Q: The target is bacterial ribosome-binding factor A: MSRRAYRLGALFRQELAQLMARELKDPRLAQLITITKVEVTSDLQYARVYVSVLAPAEGDKKAALEALQGASTYLRHLLGQRLVIKRVPVLQFYLDDSLERGDRLLRLIDQISRESRS

The starting minibinder is: MTLEERDARLSEKVTKLAKIVDAARAAGITPEIRRELREAVETLQQQVADLEEESRGAYAAEVADYKRRLDEAMRKVLAR

A model of the two together, with the target as the first chain:
């Protein structure tokens, strides 16, 4: 594991969270989104960005992921400007696996969505 | 996004998270749920801090409300 790759991952997590909140107007990103982890490859060519989406439906989570992936080139550009680095890794976005979340949380989110709609 | 748009989106997220936290407490919080909710509260706390800094006081009332509500949400998340 490269110390530089590890440090970049931690730095990217903080900076991307801020950039997403400030710069992306896409309504699919109005969900509760948390960056849980950023893993930069040892060759520094890719940054794997894992996100948790607290949304009522699986389709809403997929839509949020699609919006992030669609914004990846823009976010990469902004990240390069903010961090002043020669080469910014390509950003790849993934859902932090919902199979590891408790089914209980998913049921609670679904319950709250039905109550909000009423 | 304009500061107004960011505030509106943040207001909606804070409200939604508070409701989720209340429901989770009523149903019983597992360690996995606690971790995920804590991270969500922390994420919104940072967004409130960013709004506070960038707005230079123009959103002071909103920021104070968000801070109070997120602090309460965090206490609920961490309570055993």
């Amino acid at each position: 594991m490269s110390r530089r790759a590890y440090r970049l991952g931690a730095l990217f997590r903080q900076e991307l969270a801020q950039l997403m909140a400030r710069e992306l107007k896409d309504p699919r990103l109005a969900q509760l989104i948390t960056i849980t982890k950023v893993e930069v490859t040892s060759d520094l060519q890719y940054a794997r960005v894992y996100v948790s989406v607290l949304a009522p439906a699986e389709g809403d989570k997929k839509a949020a992921l699609e919006a992030l992936q669609g914004a990846s080139t823009y976010l990469r550009h902004l990240l390069g400007q903010r961090l002043v680095i020669k080469r910014v890794p390509v950003l790849q976005f993934y859902l932090d696996d919902s199979l590891e979340r408790g089914d209980r949380l998913l049921r609670l989110i679904d319950q709250i969505s039905r109550e909000s709609r009423s | 996004m304009t500061l107004e748009e960011r505030d509106a989106r943040l207001s909606e997220k804070v409200t939604k998270l508070a409701k989720i936290v209340d429901a989770a407490r009523a149903a019983g919080i597992t360690p996995e749920i606690r971790r995920e909710l804590r991270e969500a509260v922390e994420t919104l706390q940072q967004q409130v801090a960013d709004l506070e800094e960038e707005s230079r006081g123009a959103y002071a009332a909103e920021v104070a409300d968000y801070k109070r509500r997120l602090d309460e949400a965090m206490r609920k998340v961490l309570a055993r």

Where do they meet?

A: The binder's first helix runs past the target's loop at L24 to L32 and reaches its helical residues R104, L108 and I112. The second binder helix extends from around target L54 and L105 to target Q18 and R22. All structures and outcomes here are computed, and none has been checked by experiment.

Q: The first round is M1Q. What does that swap do?

A: Binder M1 rests against target K25 and shares a backbone hydrogen bond with target R22. Glutamine scores below the starting design, which remains the baseline. The variant cannot be placed reliably, so its contacts offer no explanation.

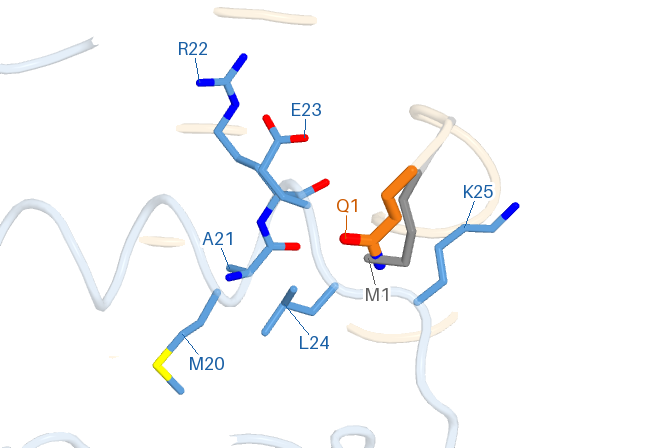
M1Q overlaid on the earlier pose near target R22 and K25, with the old side chain gray, the new one orange and target residues blue. Here and below, any dashes link polar atoms that lie close in one sampled model; some don't hold up in repeat predictions, and the text doesn't count them.

Q: What about R6M+I33M?

A: Binder R6 lies against the like-charged target R22, while I33 contacts target R104 and L105. The pair is disfavored by the calculation and dropped. Its binding geometry is uncertain, and neither swap can be singled out.

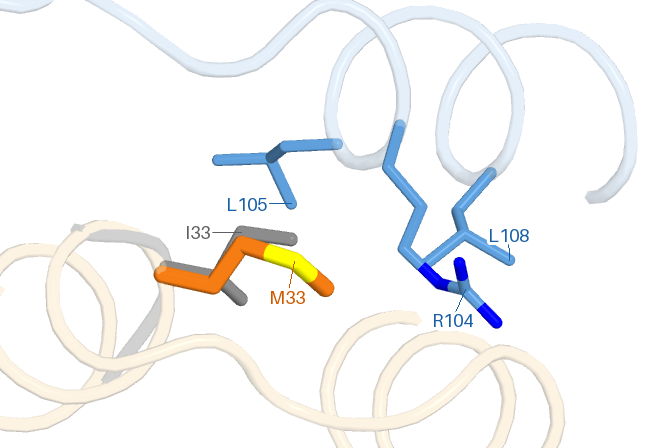
I33M overlaid on the earlier pose, beside target R104, L105 and L108.

Q: And E39M, in the second helix?

A: Binder E39 only grazes target T34 and T36. Methionine is far superior by the score and enters the baseline. It settles against target T36, probably because a flexible, uncharged chain covers this strand better than a carboxylate can.

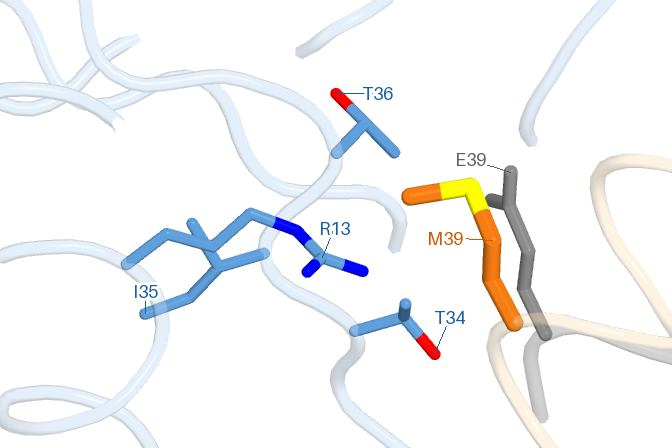
E39M beside target T34, I35 and T36.

Q: How does K13Y+K16V fare?

A: Binder K13 lies along target A30 and L32, and K16 hydrogen-bonds to target Q31. The combination is predicted to be severely damaging and is discarded. No dependable pose emerges, though long, flexible lysines may suit this loop better than a ring and a short branched chain.

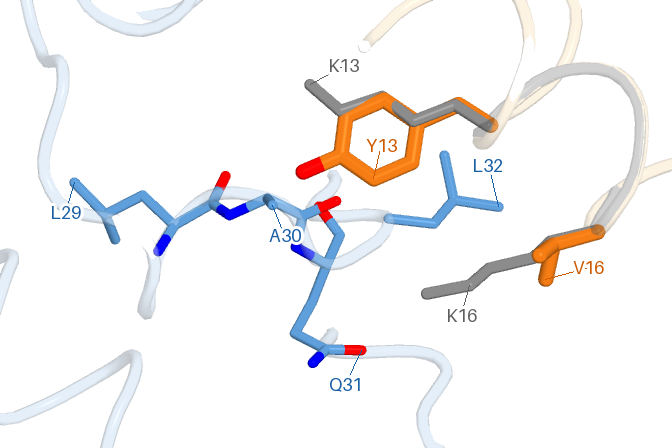
K13Y+K16V overlaid on the earlier pose, along target L29 to L32.

Q: What happens with D50G+E54K?

A: Binder D50 brushes target Q18, and E54 forms a salt bridge with target R22. This variant scores far below the baseline, which stands. Its placement is unresolved, but lysine could repel the arginine, and glycine could loosen the helix.

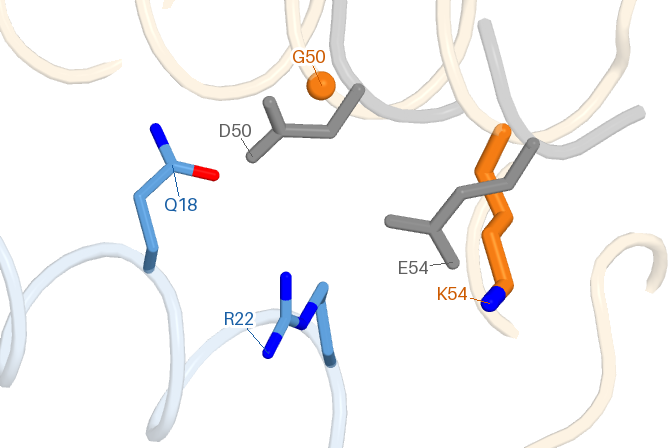
D50G+E54K with target Q18 and R22.

Q: What does the round with I20L+A40L show?

A: Binder I20 has only marginal contact with target L32, as does A40 with target T34 and L54. The pair is inferior by the score and is not kept. Binder L20 reaches target L108, I109 and I112, and L40 meets target L32 and L54. Binder K16 loses its hydrogen bond to target Q31, but the contacts do not clearly explain the decline.

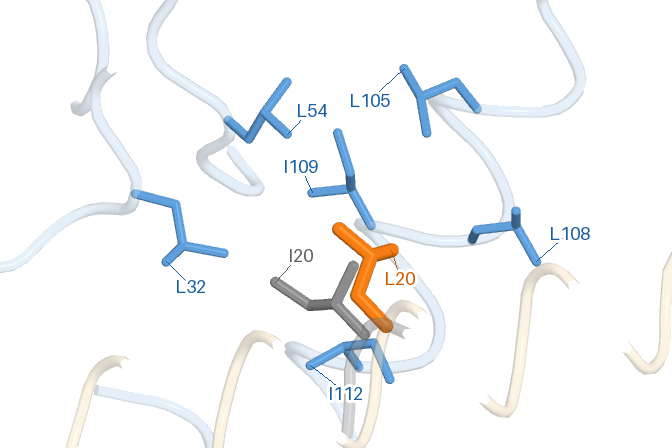
I20L among target L32, L108, I109 and I112.

Q: And D50L+E54D?

A: Again, binder D50 skims target Q18 and E54 pairs with target R22. These swaps are computed to be favorable and join the baseline. Binder L50 leans on target Q18, D54 keeps the salt bridge, and E53 also pairs with target R22. Binder T43 gains a hydrogen bond to target T34. Added packing with preserved charge pairing is a plausible reason.

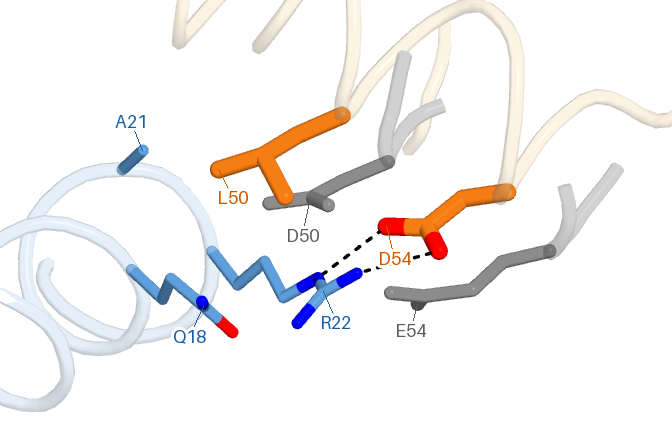
D50L+E54D facing target Q18, A21 and R22.

Q: What does E36I do?

A: Binder E36 hydrogen-bonds to target S52 and touches target L54 and L105. Isoleucine scores about level, so E36 stays. The new residue contacts target L99, as does binder E32, while binder R35 bonds to target S98, perhaps offsetting the losses.

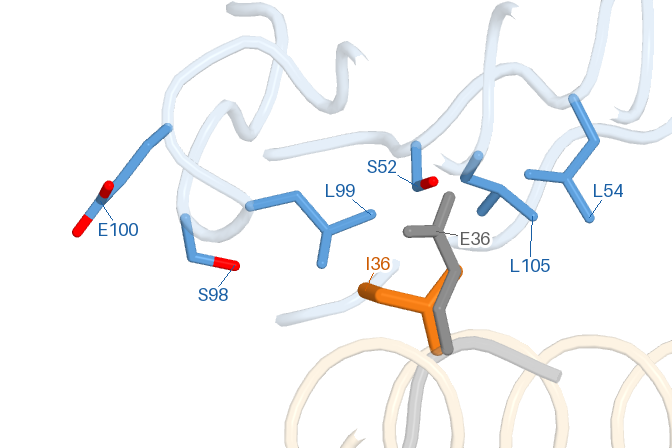
E36I near target S52, L54, L99 and L105.

Q: How about I20Y+A23Y+A27Q?

A: Binder I20 sits against target I109 and I112, while A23 and A27 lightly touch the same helix. The set is predicted to be tolerated, without gain, and the baseline holds. Binder Y20 meets target L54, but Y23 and Q27 find no lasting partner, so the extra bulk seems to add little.

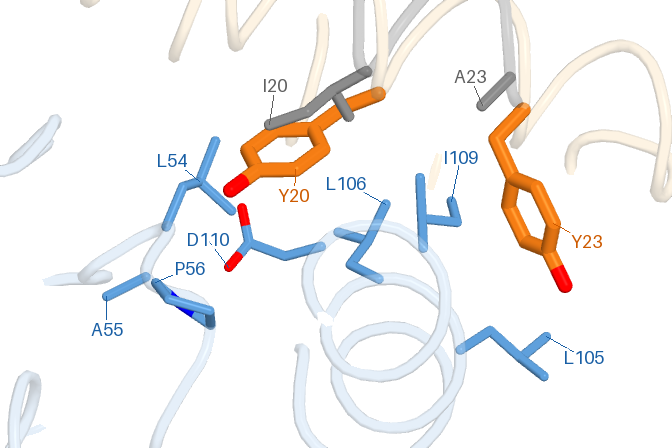
I20Y+A23Y with target L54, L105 and I109.

Q: What does M1Q do on this baseline?

A: Binder M1 now touches target R22 and K25, with its backbone bond to the arginine intact. The swap is again disfavored by the calculation and left out. Glutamine retains only the contact with target K25, suggesting that methionine seats this end better.

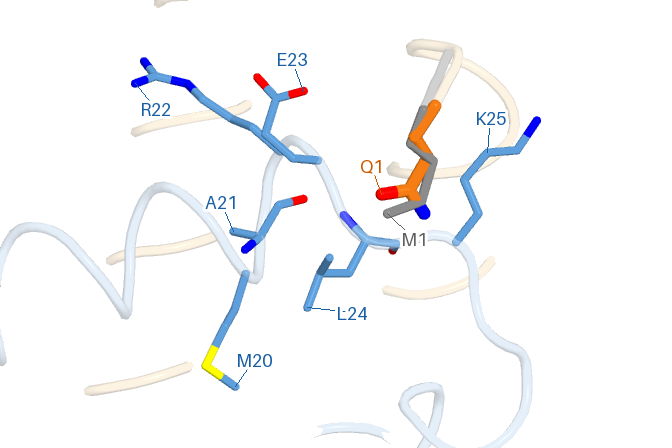
M1Q beside target R22, L24 and K25.

Q: What comes of E5D+E32G+A40Q?

A: Binder E5 grazes target K25, E32 has no consistent partner, and A40 contacts target L32. The trio scores above the baseline and replaces it. Binder D5 forms a salt bridge with target K25, while G32 scarcely reaches the target. Binder Q40 hydrogen-bonds to the backbone of target L32 and S52 and nestles among target L32, T34 and L54. Satisfying those backbone groups may help, although this round does not isolate it.

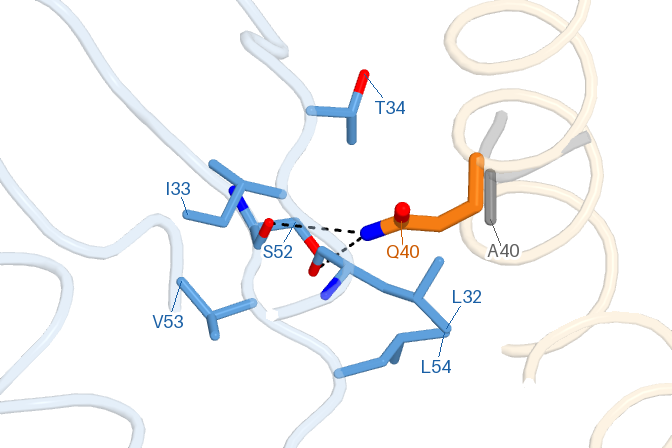
A40Q among target L32, T34, S52 and L54.

Q: And Q40A+D54S?

A: Binder Q40 makes those backbone bonds, and D54 pairs with target R22. Replacing both is computed to be strongly unfavorable, so both stay. Alanine hardly reaches target T34 and L54, and serine holds no stable contact. Losing polar anchors in separate places probably explains the drop, though their shares are unknown.

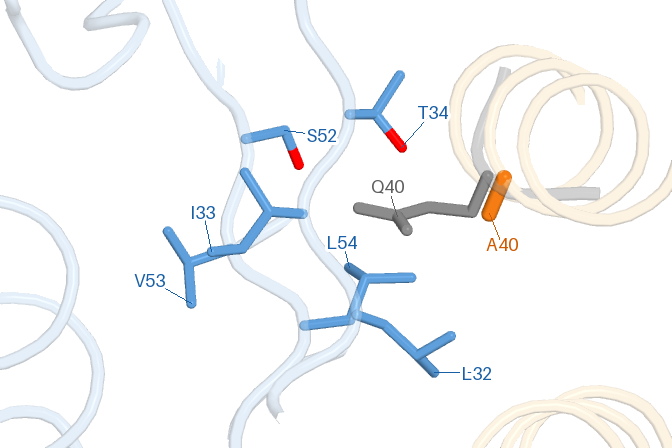
Q40A with target L32, T34, S52 and L54.

Q: What about D5Q alone?

A: Binder D5 has the salt bridge to target K25. The variant scores roughly the same, and D5 is retained. Glutamine only brushes the lysine, which implies that this bridge contributes little.

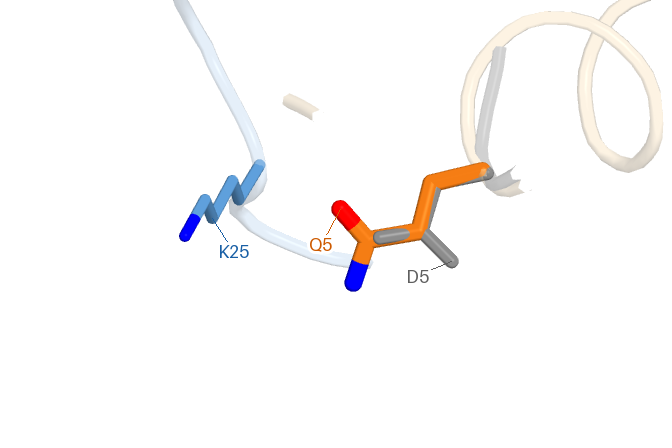
D5Q beside target K25.

Q: How does L37F compare?

A: Binder L37 makes slight contact with target L54. Phenylalanine is computed to be neutral and is not adopted. Its ring lies against target L54 and L105, and the contacts do not reveal why that brings no benefit.

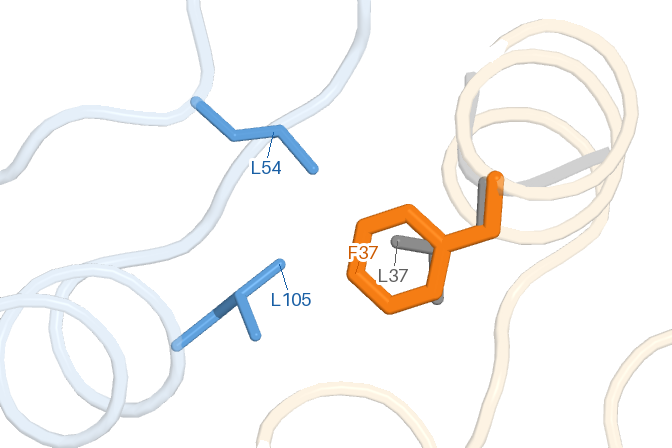
L37F with target L54 and L105.

Q: What happens in the round with R9W+A23K?

A: Binder R9 hydrogen-bonds to the backbone of target L24, K25 and D26 and touches target A30, while A23 meets target L108. The pair is heavily disfavored by the calculation and rejected. No trustworthy pose results. Tryptophan cannot reproduce arginine's array of hydrogen-bond donors, a likely cause, but the lysine may also contribute.

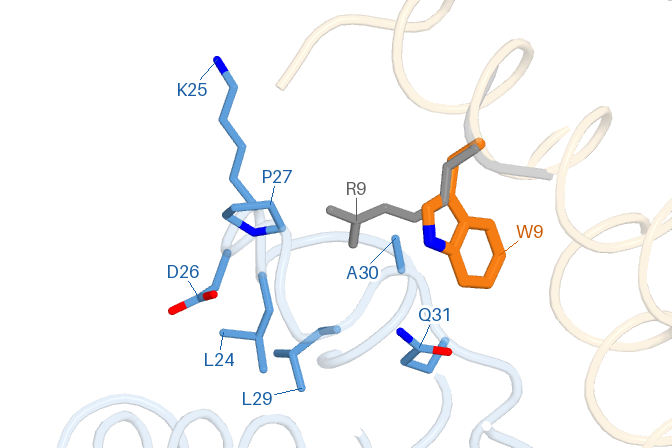
R9W overlaid on the earlier pose, near target L24, K25, D26 and A30.

Q: And T2S?

A: Binder T2 has no persistent target contact. Serine scores on a par with it, leaving the baseline unchanged. It finds no partner either, consistent with a position outside the interface.

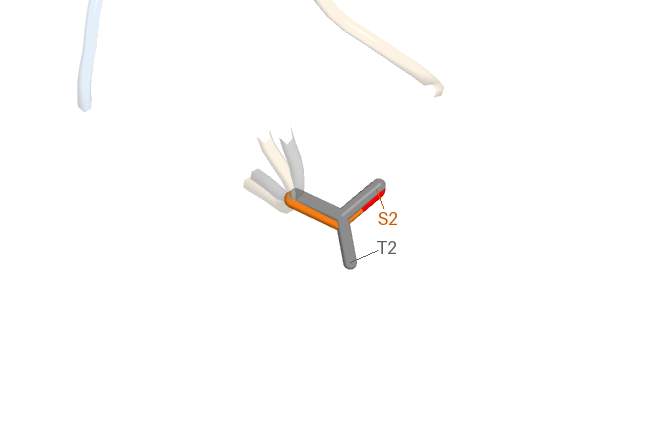
T2S, with no target residue near enough to draw.

Q: What does K16R+K19R do?

A: Binder K16 rests on target L32, and K19 on target I112. The arginines are predicted to be tolerated but no better, so the lysines remain. Both contacts persist, and binder R16 adds a hydrogen bond to target Q31, while binder D5 loses its salt bridge. Either long, positive side chain apparently serves.

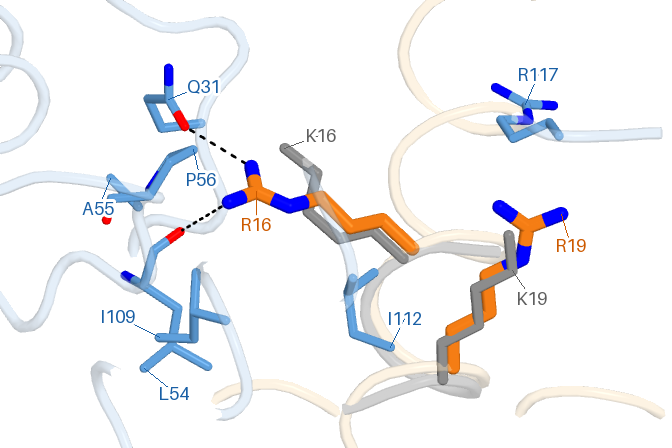
K16R+K19R near target Q31, I109 and I112.

Q: Which design ranks highest overall?

A: The one carrying E5D+E32G+E39M+A40Q+D50L+E54D, which scores far above the start and has a confidently modelled interface: MTLEDRDARLSEKVTKLAKIVDAARAAGITPGIRRELRMQVETLQQQVALLEEDSRGAYAAEVADYKRRLDEAMRKVLAR

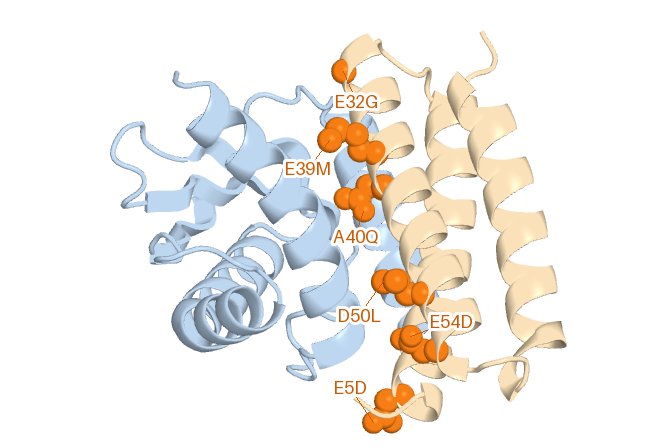
The final complex, with the target pale blue, the binder pale orange and side chains that differ from the start as orange spheres.

Q: What does this target want from a binder?

A: The predictions favor methionine at binder position 39, against target T36, the clearest gain from a single swap. They also prefer methionine to glutamine at position 1. Combined swaps point, less directly, to glutamine at 40 for bonding to the target backbone, leucine at 50 against target Q18, and an acidic residue at 54 facing target R22.

Along the target's L24 to L32 loop, they favor keeping binder R9 as a hydrogen-bond donor, with long, positive side chains at 13 and 16. Binder positions 2, 5, 36 and 37 accept the alternatives tried.

The combinations to avoid are those that put aromatic rings at 9 or 13 or remove the negative charge at 54. Extra hydrophobic bulk at 20, 23 or 37 brings no predicted gain, even where it adds contacts.